Engineer: The target is a nucleotidyltransferase from Opitutae: MLPPLTEQQIESACREFSVRQLYAFGSIATGKATPQSDVDLLVEFERDGFEGAFEQFMGFKERMEIILNRPVDLVTAKRFRNPYFQQAVEEEKKLIYAA

The starting antibody Fv, numbered sequentially along each chain: VH: EVQLQESGPSLVKPSQTLSLTCSVTGDTKLVYLLSWIRKFPGNKLEYMGYIGLFDDTYYHPSLKSRISITRDTSKNQHYLQLSSVTTEDTATYYCANPYGPYWGEGTLVTVSA VL: DIVLTQSPATLSVTPGDSVSLSCRASQSIDDSLHWYQQKSHESPRLLIKYTSTLLSGIPSRFSGSGSGTDFTLSINSVETEDFGMYFCQQRYDDPTTFGGGTKLEIK

Predicted structure:
């Protein structure tokens, strides 16, 4: 049996945690990542504002750190406080999963 | 809003290397991870491989000695090379994202003496 | 490799008929079975993922069902634009594989 692909592991995690869309941004998305780079991910969940949303967020972050074997900086669009940072992310982001 | 387009030669001689380019245009943020699939005469589809987040690759075991998938993020282009082709490699070649909503138009490559 | 067997190979129908297309897997693939449509001179289009989840923009006359090894794509009241090839795909285990296809053609 071949080991599962990272692609399949990402899909499985996104389904388990009800992810609607997942994007990479930062050094991964611009092609400037090194083996030591953190992985910047922007997540949109299918549901928000519910009880257990923090556990959903932290659980997904931890799962992605296991899958990618790197630290993950996980953000949601609703948590942007700086509109210029939000715009920069929107311009450089790359889709890695869609439900 | 997203377009994937394969380009390269339509005729390749046996023993040569088949080289294809997949160009992503439009909303390029929607397609970053990419797979290559081919369709043989007789409608058989074969998943050839993909390139992942860190330029890691997965290749179909039957092809792994002959295949190379690479990308150039600055050009929004992905590349397929298949060496030592035979007439059995005649197929329509597609690039597609791993989730399937975005596929290229496909390009027919004929391997013939 | 997981083999997907589609039947029938060809299905001839009149617009307005309802049809079912079968895909059988050589081992359990849970619900990781996906359906594509490919019309003449076009690329494949994903219709349904994970057995029964319709992609946005796909008409509701398409539906999917099954689990484990036996899966079905149903088209309620076939329209003229539905004629073409239909493929199933599993993404349960590597390598990812496709079925041989069912051709839906006008009678």
């Amino acid at each position: 049996m071949l080991p599962p692909l990272t692609e399949q592991q990402i899909e499985s995690a996104c389904r388990e945690f009800s992810v609607r869309q997942l994007y990479a941004f930062g050094s991964i998305a611009t092609g400037k990542a090194t083996p030591q780079s953190d992985v910047d991910l922007l997540v949109e969940f299918e549901r928000d504002g519910f009880e257990g949303a923090f556990e959903q967020f932290m659980g997904f972050k931890e799962r992605m750190e296991i899958i990618l074997n790197r630290p993950v900086d996980l953000v949601t669009a609703k948590r942007f406080r700086n509109p210029y940072f939000q715009q920069a992310v929107e311009e450089e982001k790359k889709l890695i999963y869609a439900a | 809003e997203v377009q994937l387009q394969e380009s390269g030669p339509s005729l390749v001689k046996p023993s040569q290397t088949l080289s294809l380019t997949c160009s992503v245009t439009g909303d390029t943020k929607l397609v970053y991870l990419l797979s290559w699939i081919r369709k043989f005469p007789g409608n058989k589809l074969e998943y050839m491989g993909y390139i992942g987040l860190f330029d890691d690759t997965y290749y179909h075991p039957s092809l792994k000695s002959r295949i190379s998938i690479t990308r150039d993020t600055s050009k929004n282009q992905h590349y397929l090379q298949l060496s030592s082709v035979t007439t059995e490699d005649t197929a329509t070649y597609y690039c597609a994202n791993p989730y399937g909503p975005y596929w290229g138009e496909g390009t027919l490559v004929t391997v013939s003496a | 490799d997981i083999v997907l067997t589609q039947s029938p190979a060809t299905l001839s129908v009149t617009p307005g008929d309802s049809v079912s297309l079968s895909c059988r897997a050589s081992q359990s693939i849970d619900d990781s079975l996906h359906w594509y449509q490919q019309k003449s001179h076009e690329s494949p289009r994903l219709l349904i993922k994970y057995t029964s989840t319709l992609l946005s923009g796909i008409p509701s006359r398409f539906s999917g069902s099954g689990s484990g090894t036996d899966f079905t794509l149903s088209i309620n009241s076939v329209e003229t634009e539905d004629f073409g090839m239909y493929f199933c795909q599993q993404r349960y285990d590597d390598p990812t594989t496709f079925g041989g296809g069912t051709k839906l053609e006008i009678k």

Analyst: Every structure and outcome here is computed, with predicted complexes scored at the interface, rather than measured.

Engineer: What does heavy-chain L53S/light-chain Y92M do?

Analyst: It ranks far lower than the starting design, with no reliable pose. Heavy-chain Leu53, in CDR-H2, rests against target Ile28 and Ile96, while light-chain Tyr92 only grazes target Gln8. A small, polar serine probably covers those isoleucines poorly, though the two replacements cannot be separated.

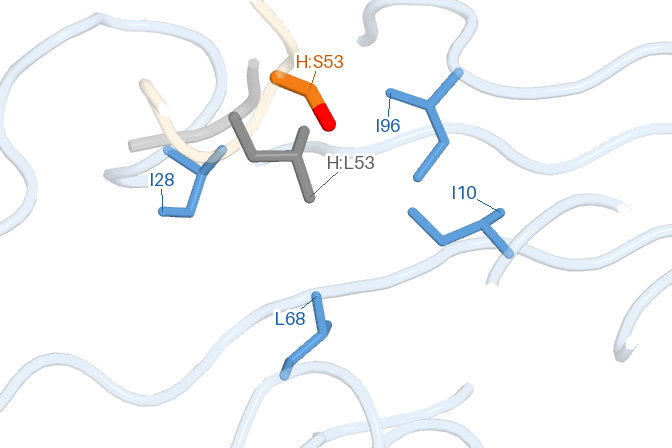
Heavy-chain L53S overlaid on the earlier pose near target Ile28 and Ile96, with the old side chain gray, the new one orange and target residues blue. Throughout, dashed lines are the polar contacts of just the one model drawn; the text counts only contacts that most of the models share.

Engineer: And heavy-chain Y58W/light-chain R91Y?

Analyst: The predicted effect is strongly negative, and the placement becomes uncertain. Light-chain Arg91, in CDR-L3, forms a salt bridge with target Glu11, which tyrosine cannot do. Heavy-chain Tyr58 has no consistent target contact, but either new ring might crowd its surroundings.

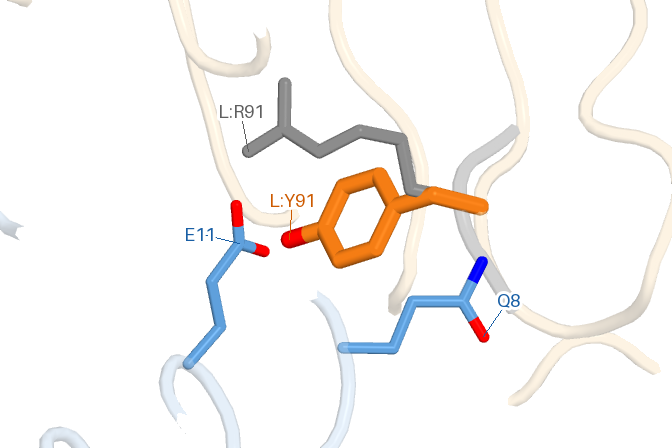
Light-chain R91Y overlaid on the earlier pose near target Gln8 and Glu11.

Engineer: How does heavy-chain Y32W/light-chain D31R fare?

Analyst: It is far inferior by the score and has no dependable pose. Heavy-chain Tyr32, in CDR-H1, hydrogen-bonds to the backbone of target Ile28 and leans on target Lys94; tryptophan lacks its hydroxyl. Light-chain Asp31, in CDR-L1, pairs with target Arg15, so an arginine there would plausibly turn attraction into repulsion.

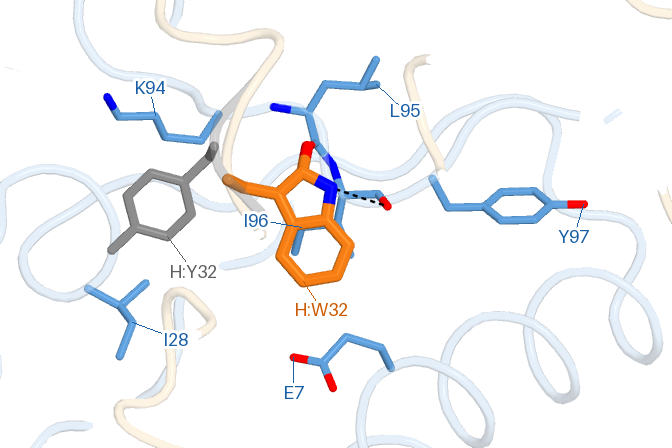
Heavy-chain Y32W near target Ile28 and Lys94.

Engineer: What about heavy-chain P98A/light-chain Y92K?

Analyst: This variant ranks higher and becomes the running best. Heavy-chain Ala98, in CDR-H3, sits against target Glu7 as proline did, and light-chain Lys92 skims target Gln8 as tyrosine did. Elsewhere, heavy-chain Lys29 gains contact with target Tyr23, and light-chain Asp94 loses its hydrogen bond to target Gln8. These contacts do not clearly explain the gain.

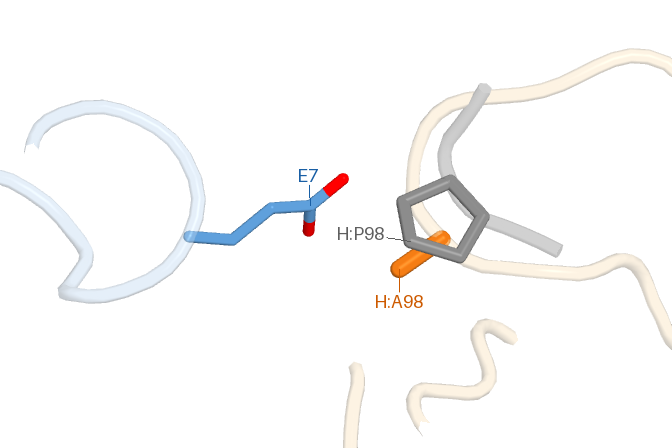
Heavy-chain P98A beside target Glu7.

Engineer: With those carried forward, what comes of heavy-chain Y50W/L53V?

Analyst: It ranks far below the running best, with no trustworthy pose. Heavy-chain Tyr50, in CDR-H2, lies against target Leu5 and Glu7, and heavy-chain Leu53 now reaches target Ile28, Leu68 and Ile96. Tryptophan may be too large for the first site, or valine, though still hydrophobic, too short for the second.

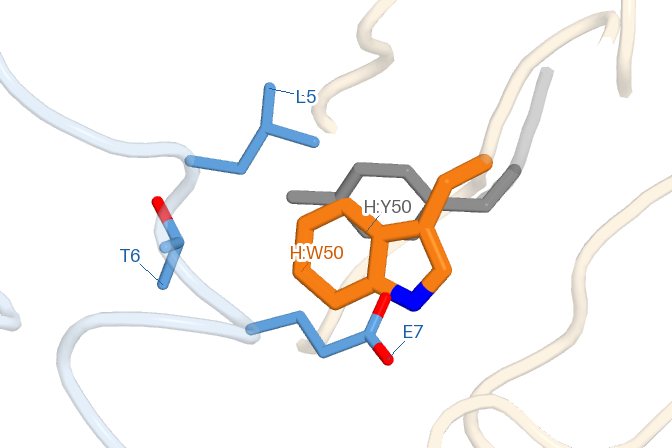
Heavy-chain Y50W near target Leu5 and Glu7.

Engineer: And heavy-chain K29Q/A98V?

Analyst: The predicted effect is sharply negative, leaving the pose unresolved. Heavy-chain Lys29, in CDR-H1, lies along target Tyr23 and Lys93 and shares a backbone hydrogen bond with target Leu95. Glutamine could in principle keep that bond, but it is shorter and uncharged. Branched valine might also fit poorly where heavy-chain Ala98 meets target Glu7.

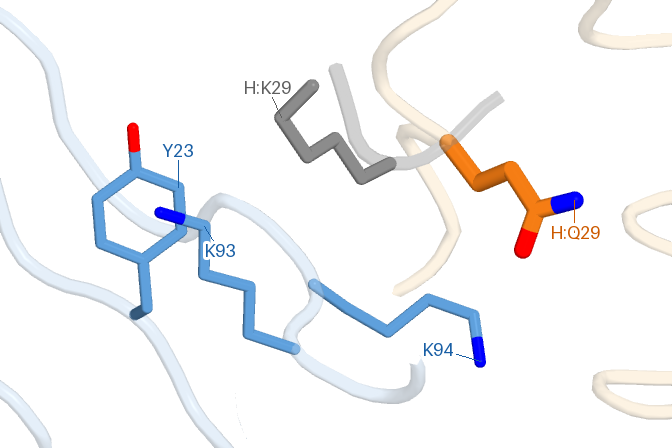
Heavy-chain K29Q near target Tyr23, Lys93 and Lys94.

Engineer: What happens with heavy-chain Y99F/P101E?

Analyst: It ranks about level, so the running best stays. Heavy-chain Phe99 keeps the tyrosine's contacts with target Glu11, Ile96 and Tyr97, though not Leu95. Heavy-chain Glu101 just brushes target Ala98, where proline had no regular contact. This suggests the ring at this CDR-H3 position matters more than its hydroxyl.

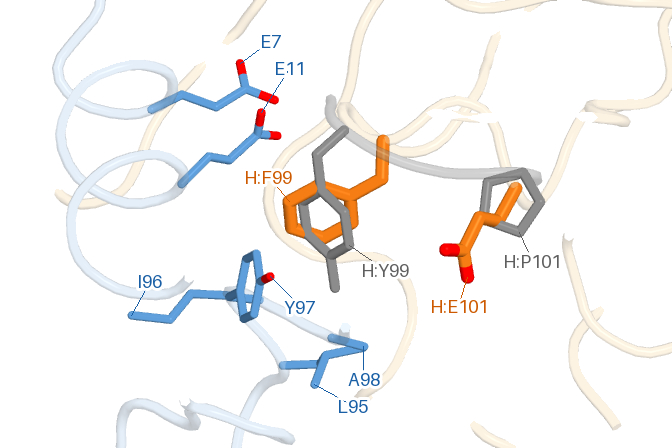
Heavy-chain Y99F/P101E near target Glu11, Ile96, Tyr97 and Ala98.

Engineer: How about heavy-chain Y50F/light-chain D31E?

Analyst: By the score it is much inferior, and no convincing pose emerges. Heavy-chain Tyr50 loses its hydroxyl beside target Leu5 and Glu7, while light-chain Asp31, the partner of target Arg15, keeps its charge but grows by one carbon. Both replacements are conservative, so at least one site may depend on exact geometry.

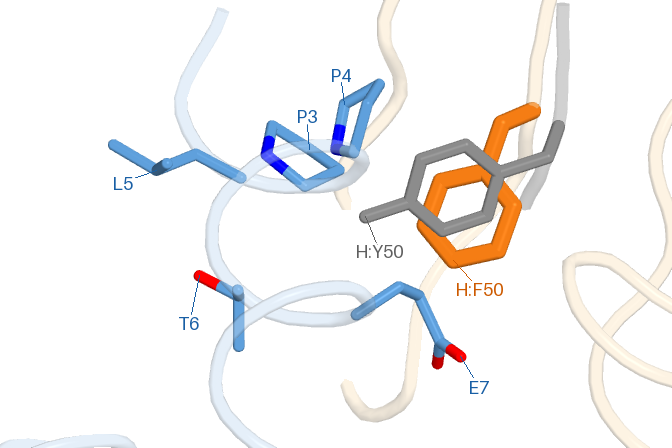
Heavy-chain Y50F near target Leu5 and Glu7.

Engineer: And heavy-chain F54N/light-chain Y50D?

Analyst: This one ranks much lower and cannot be placed with confidence. Heavy-chain Phe54, in CDR-H2, nestles among target Ile28, Val39, Leu68 and Arg70, a largely hydrophobic patch that asparagine probably suits badly. Light-chain Tyr50, in CDR-L2, hydrogen-bonds to target Glu11 and rests on target Arg15. Aspartate would remove that ring and bring a like charge near the glutamate.

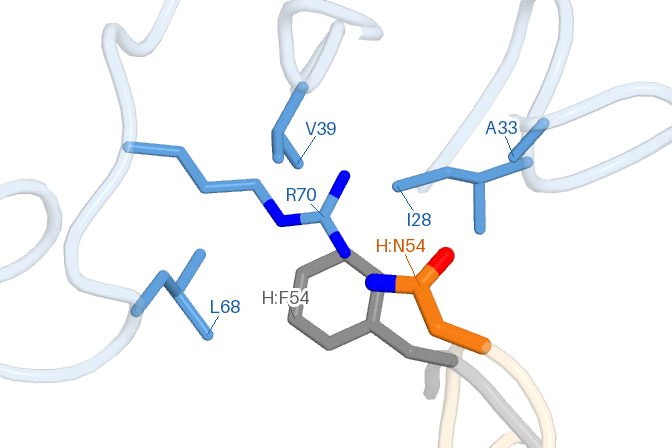
Heavy-chain F54N overlaid on the earlier pose near target Ile28, Val39, Leu68 and Arg70.

Engineer: What does heavy-chain L33Y/Y99F give?

Analyst: The predicted effect is negative. Heavy-chain Tyr33, in CDR-H1, touches target Ile96 as leucine did. Heavy-chain Phe99, however, leaves the target strand at Leu95, Ile96 and Tyr97 and lies only on the helix, at Glu7, Gln8 and Glu11. Heavy-chain Lys29 also loses target Tyr23. Since the phenylalanine stayed on the strand when paired with P101E, the bulkier Tyr33 may be displacing it.

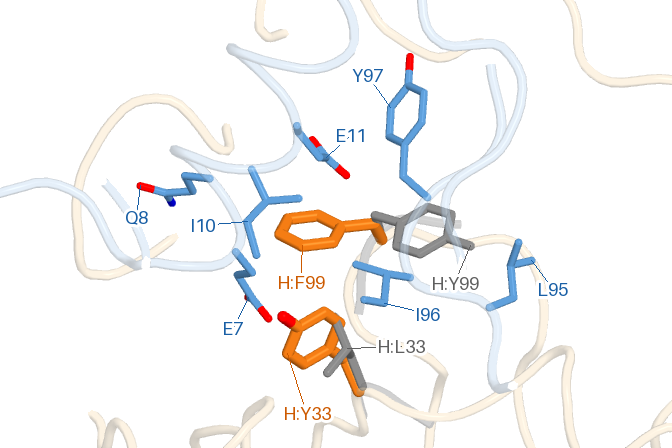
Heavy-chain L33Y/Y99F near target Glu7, Gln8, Glu11 and Ile96.

Engineer: And heavy-chain A98P/light-chain K92V?

Analyst: It is inferior by the score. The restored heavy-chain proline meets target Glu7 just as alanine does, and light-chain Val92, like lysine, hardly reaches target Gln8. The contacts offer no explanation. Lysine's charge might suit this acidic stretch of the target, but that is conjecture.

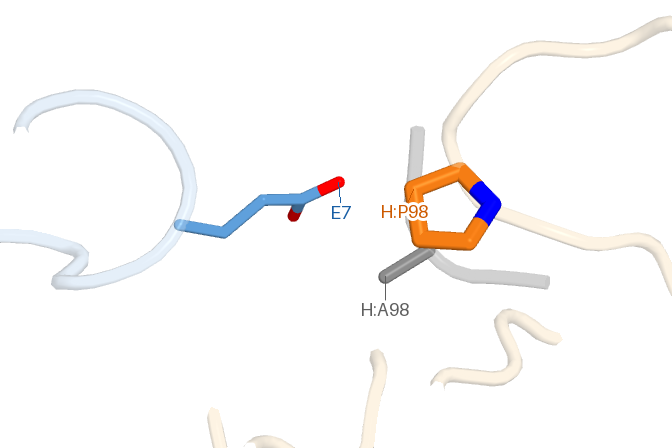
Heavy-chain A98P beside target Glu7.

Engineer: How does heavy-chain F54K/light-chain R91H do?

Analyst: It ranks far lower, with no credible pose. Lysine would put a positive charge where heavy-chain Phe54 covers target Ile28, Val39 and Leu68, right beside target Arg70. Light-chain Arg91 here forms salt bridges with target Glu7 and Glu11, plus a backbone hydrogen bond to Gln8. Histidine, shorter and mostly neutral, is unlikely to keep those bridges.

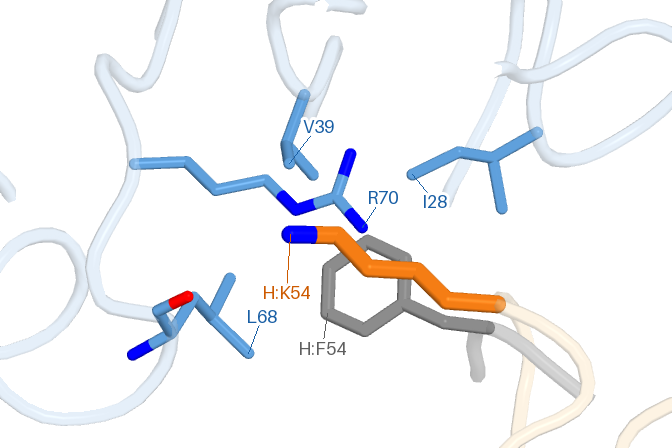
Heavy-chain F54K overlaid on the earlier pose near target Ile28, Val39, Leu68 and Arg70.

Engineer: What about light-chain D94G?

Analyst: The predicted effect is positive, making this the running best. Light-chain Asp94, in CDR-L3, only leans on target Leu5. Glycine instead uses its backbone to hydrogen-bond with target Gln8 and with the backbone of target Pro3. As the sole replacement it earns the credit, probably because losing the side chain lets the loop approach the target's N-terminal segment.

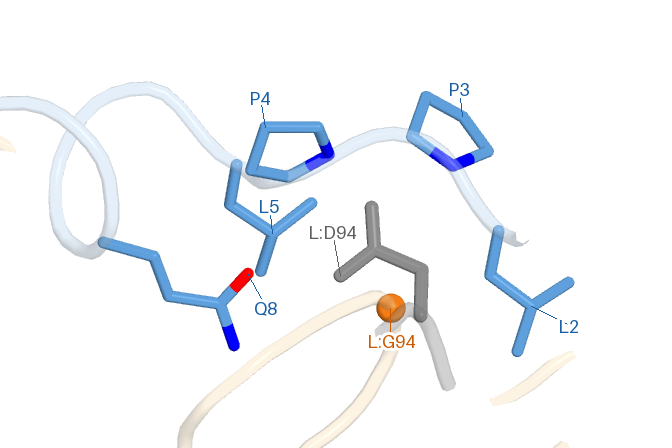
Light-chain D94G near target Pro3, Leu5 and Gln8.

Engineer: On that background, what does heavy-chain Y32W/light-chain R91T do?

Analyst: The predicted effect is roughly neutral, and neither replacement is kept. Heavy-chain Trp32 trades the hydrogen bond to target Ile28 for broader packing on target Ala24, Ile28, Ala29 and Lys94. Light-chain Thr91 retains the backbone hydrogen bond to target Gln8 but gives up the Glu11 salt bridge. Elsewhere, light-chain Lys49 gains a hydrogen bond to the backbone of target Ala98, and heavy-chain Leu53 slips off target Ile28.

Gains and losses may cancel. Tolerance of tryptophan here points to light-chain D31R as the likelier problem in their earlier pairing, although the background differs. It also appears that the light-chain Arg91 salt bridge is not indispensable.

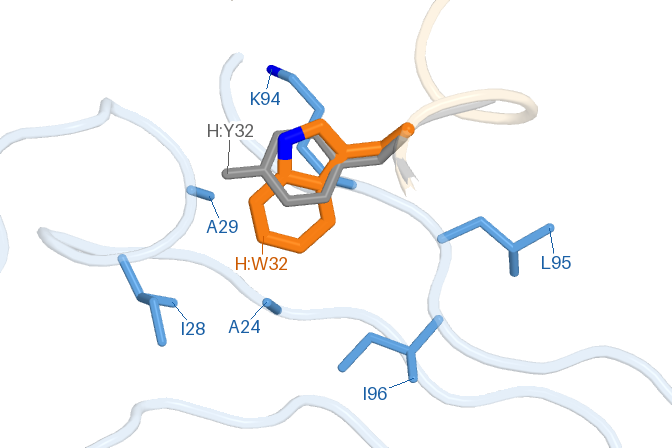
Heavy-chain Y32W near target Ala24, Ile28, Ala29 and Lys94.

Engineer: And heavy-chain A98R/light-chain D93A?

Analyst: This variant ranks lower. Heavy-chain Arg98 presses on target Glu7, which alanine now scarcely reaches, but forms no salt bridge. In CDR-L3, light-chain Asp93 rests on target Leu2, whereas alanine only skims target Gln8. Heavy-chain Tyr32 also loses its hydrogen bond to target Ile28. Those lost contacts may outweigh whatever arginine adds.

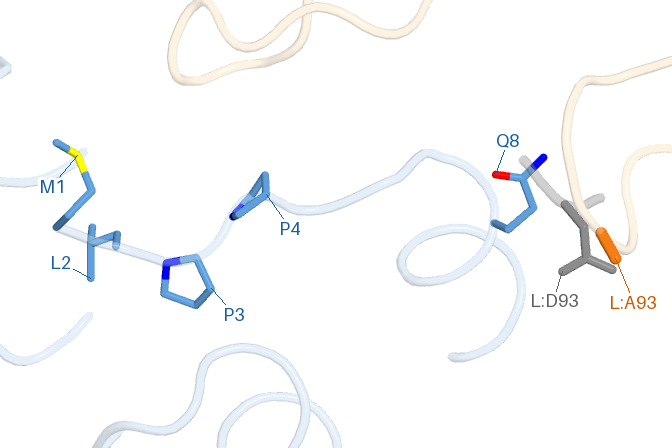
Light-chain D93A near target Leu2 and Gln8.

Engineer: What comes of heavy-chain A98P/light-chain D93T?

Analyst: It is superior by the score and becomes the running best. Light-chain Thr93 hydrogen-bonds to the backbone of target Leu2 and sits against target Pro4, where aspartate merely rested on Leu2. Light-chain Pro95 gains contact with target Leu2, and light-chain Arg91 adds packing on target Glu11. Heavy-chain Pro98 has no persistent contact, and heavy-chain Tyr99 loses target Ile96. Threonine, offering both a hydroxyl and a methyl group, looks like the source of the gain, but no variant isolates it.

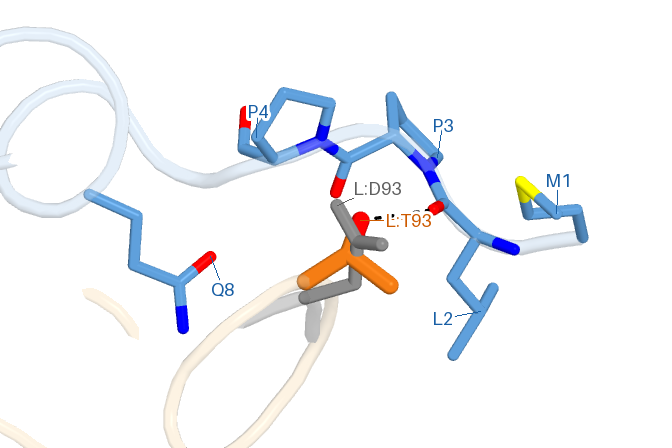
Light-chain D93T near target Leu2 and Pro4.

Engineer: Which design is best overall?

Analyst: That one, which ranks far higher than the start and has a moderately confident predicted interface. It carries light-chain Y92K/D93T/D94G, with the heavy chain back at its starting sequence: VH: EVQLQESGPSLVKPSQTLSLTCSVTGDTKLVYLLSWIRKFPGNKLEYMGYIGLFDDTYYHPSLKSRISITRDTSKNQHYLQLSSVTTEDTATYYCANPYGPYWGEGTLVTVSA VL: DIVLTQSPATLSVTPGDSVSLSCRASQSIDDSLHWYQQKSHESPRLLIKYTSTLLSGIPSRFSGSGSGTDFTLSINSVETEDFGMYFCQQRKTGPTTFGGGTKLEIK

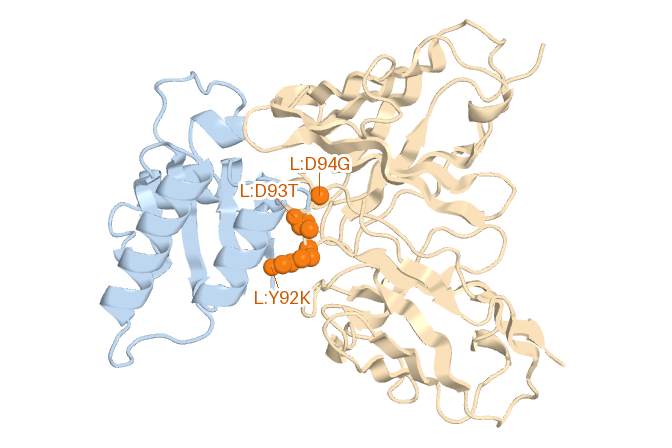
The final complex, with the target pale blue, the binder pale orange and side chains that differ from the start as orange spheres.

Engineer: So what does this target want from a binder?

Analyst: The predictions favor hydrophobic cover for target Ile28, Val39, Leu68 and Ile96, supplied by heavy-chain Leu33, Leu53 and Phe54. Around these, heavy-chain Lys29 pairs with the backbone of target Leu95, and heavy-chain Tyr50 lies on target Leu5 and Glu7. Aromatic rings suit heavy-chain positions 32 and 99.

At the target's first helix, they favor light-chain Asp31 opposite Arg15, and light-chain Tyr50 and Arg91 at Glu11, although threonine at 91 is tolerated in one pairing. The clearest gain is at the target's N-terminal segment, where light-chain Gly94 makes backbone hydrogen bonds and Thr93 adds a small polar side chain. Light-chain Lys92 is retained without a clear role.

They argue against small or polar residues at heavy-chain 53 and 54, added bulk at heavy-chain 33 and 98, rings at light-chain 91, and like charges facing target Glu11 or Arg15. Even conservative replacements at heavy-chain 50 and light-chain 31 deserve caution. All these warnings come from paired replacements, so the blame on any single position remains an inference.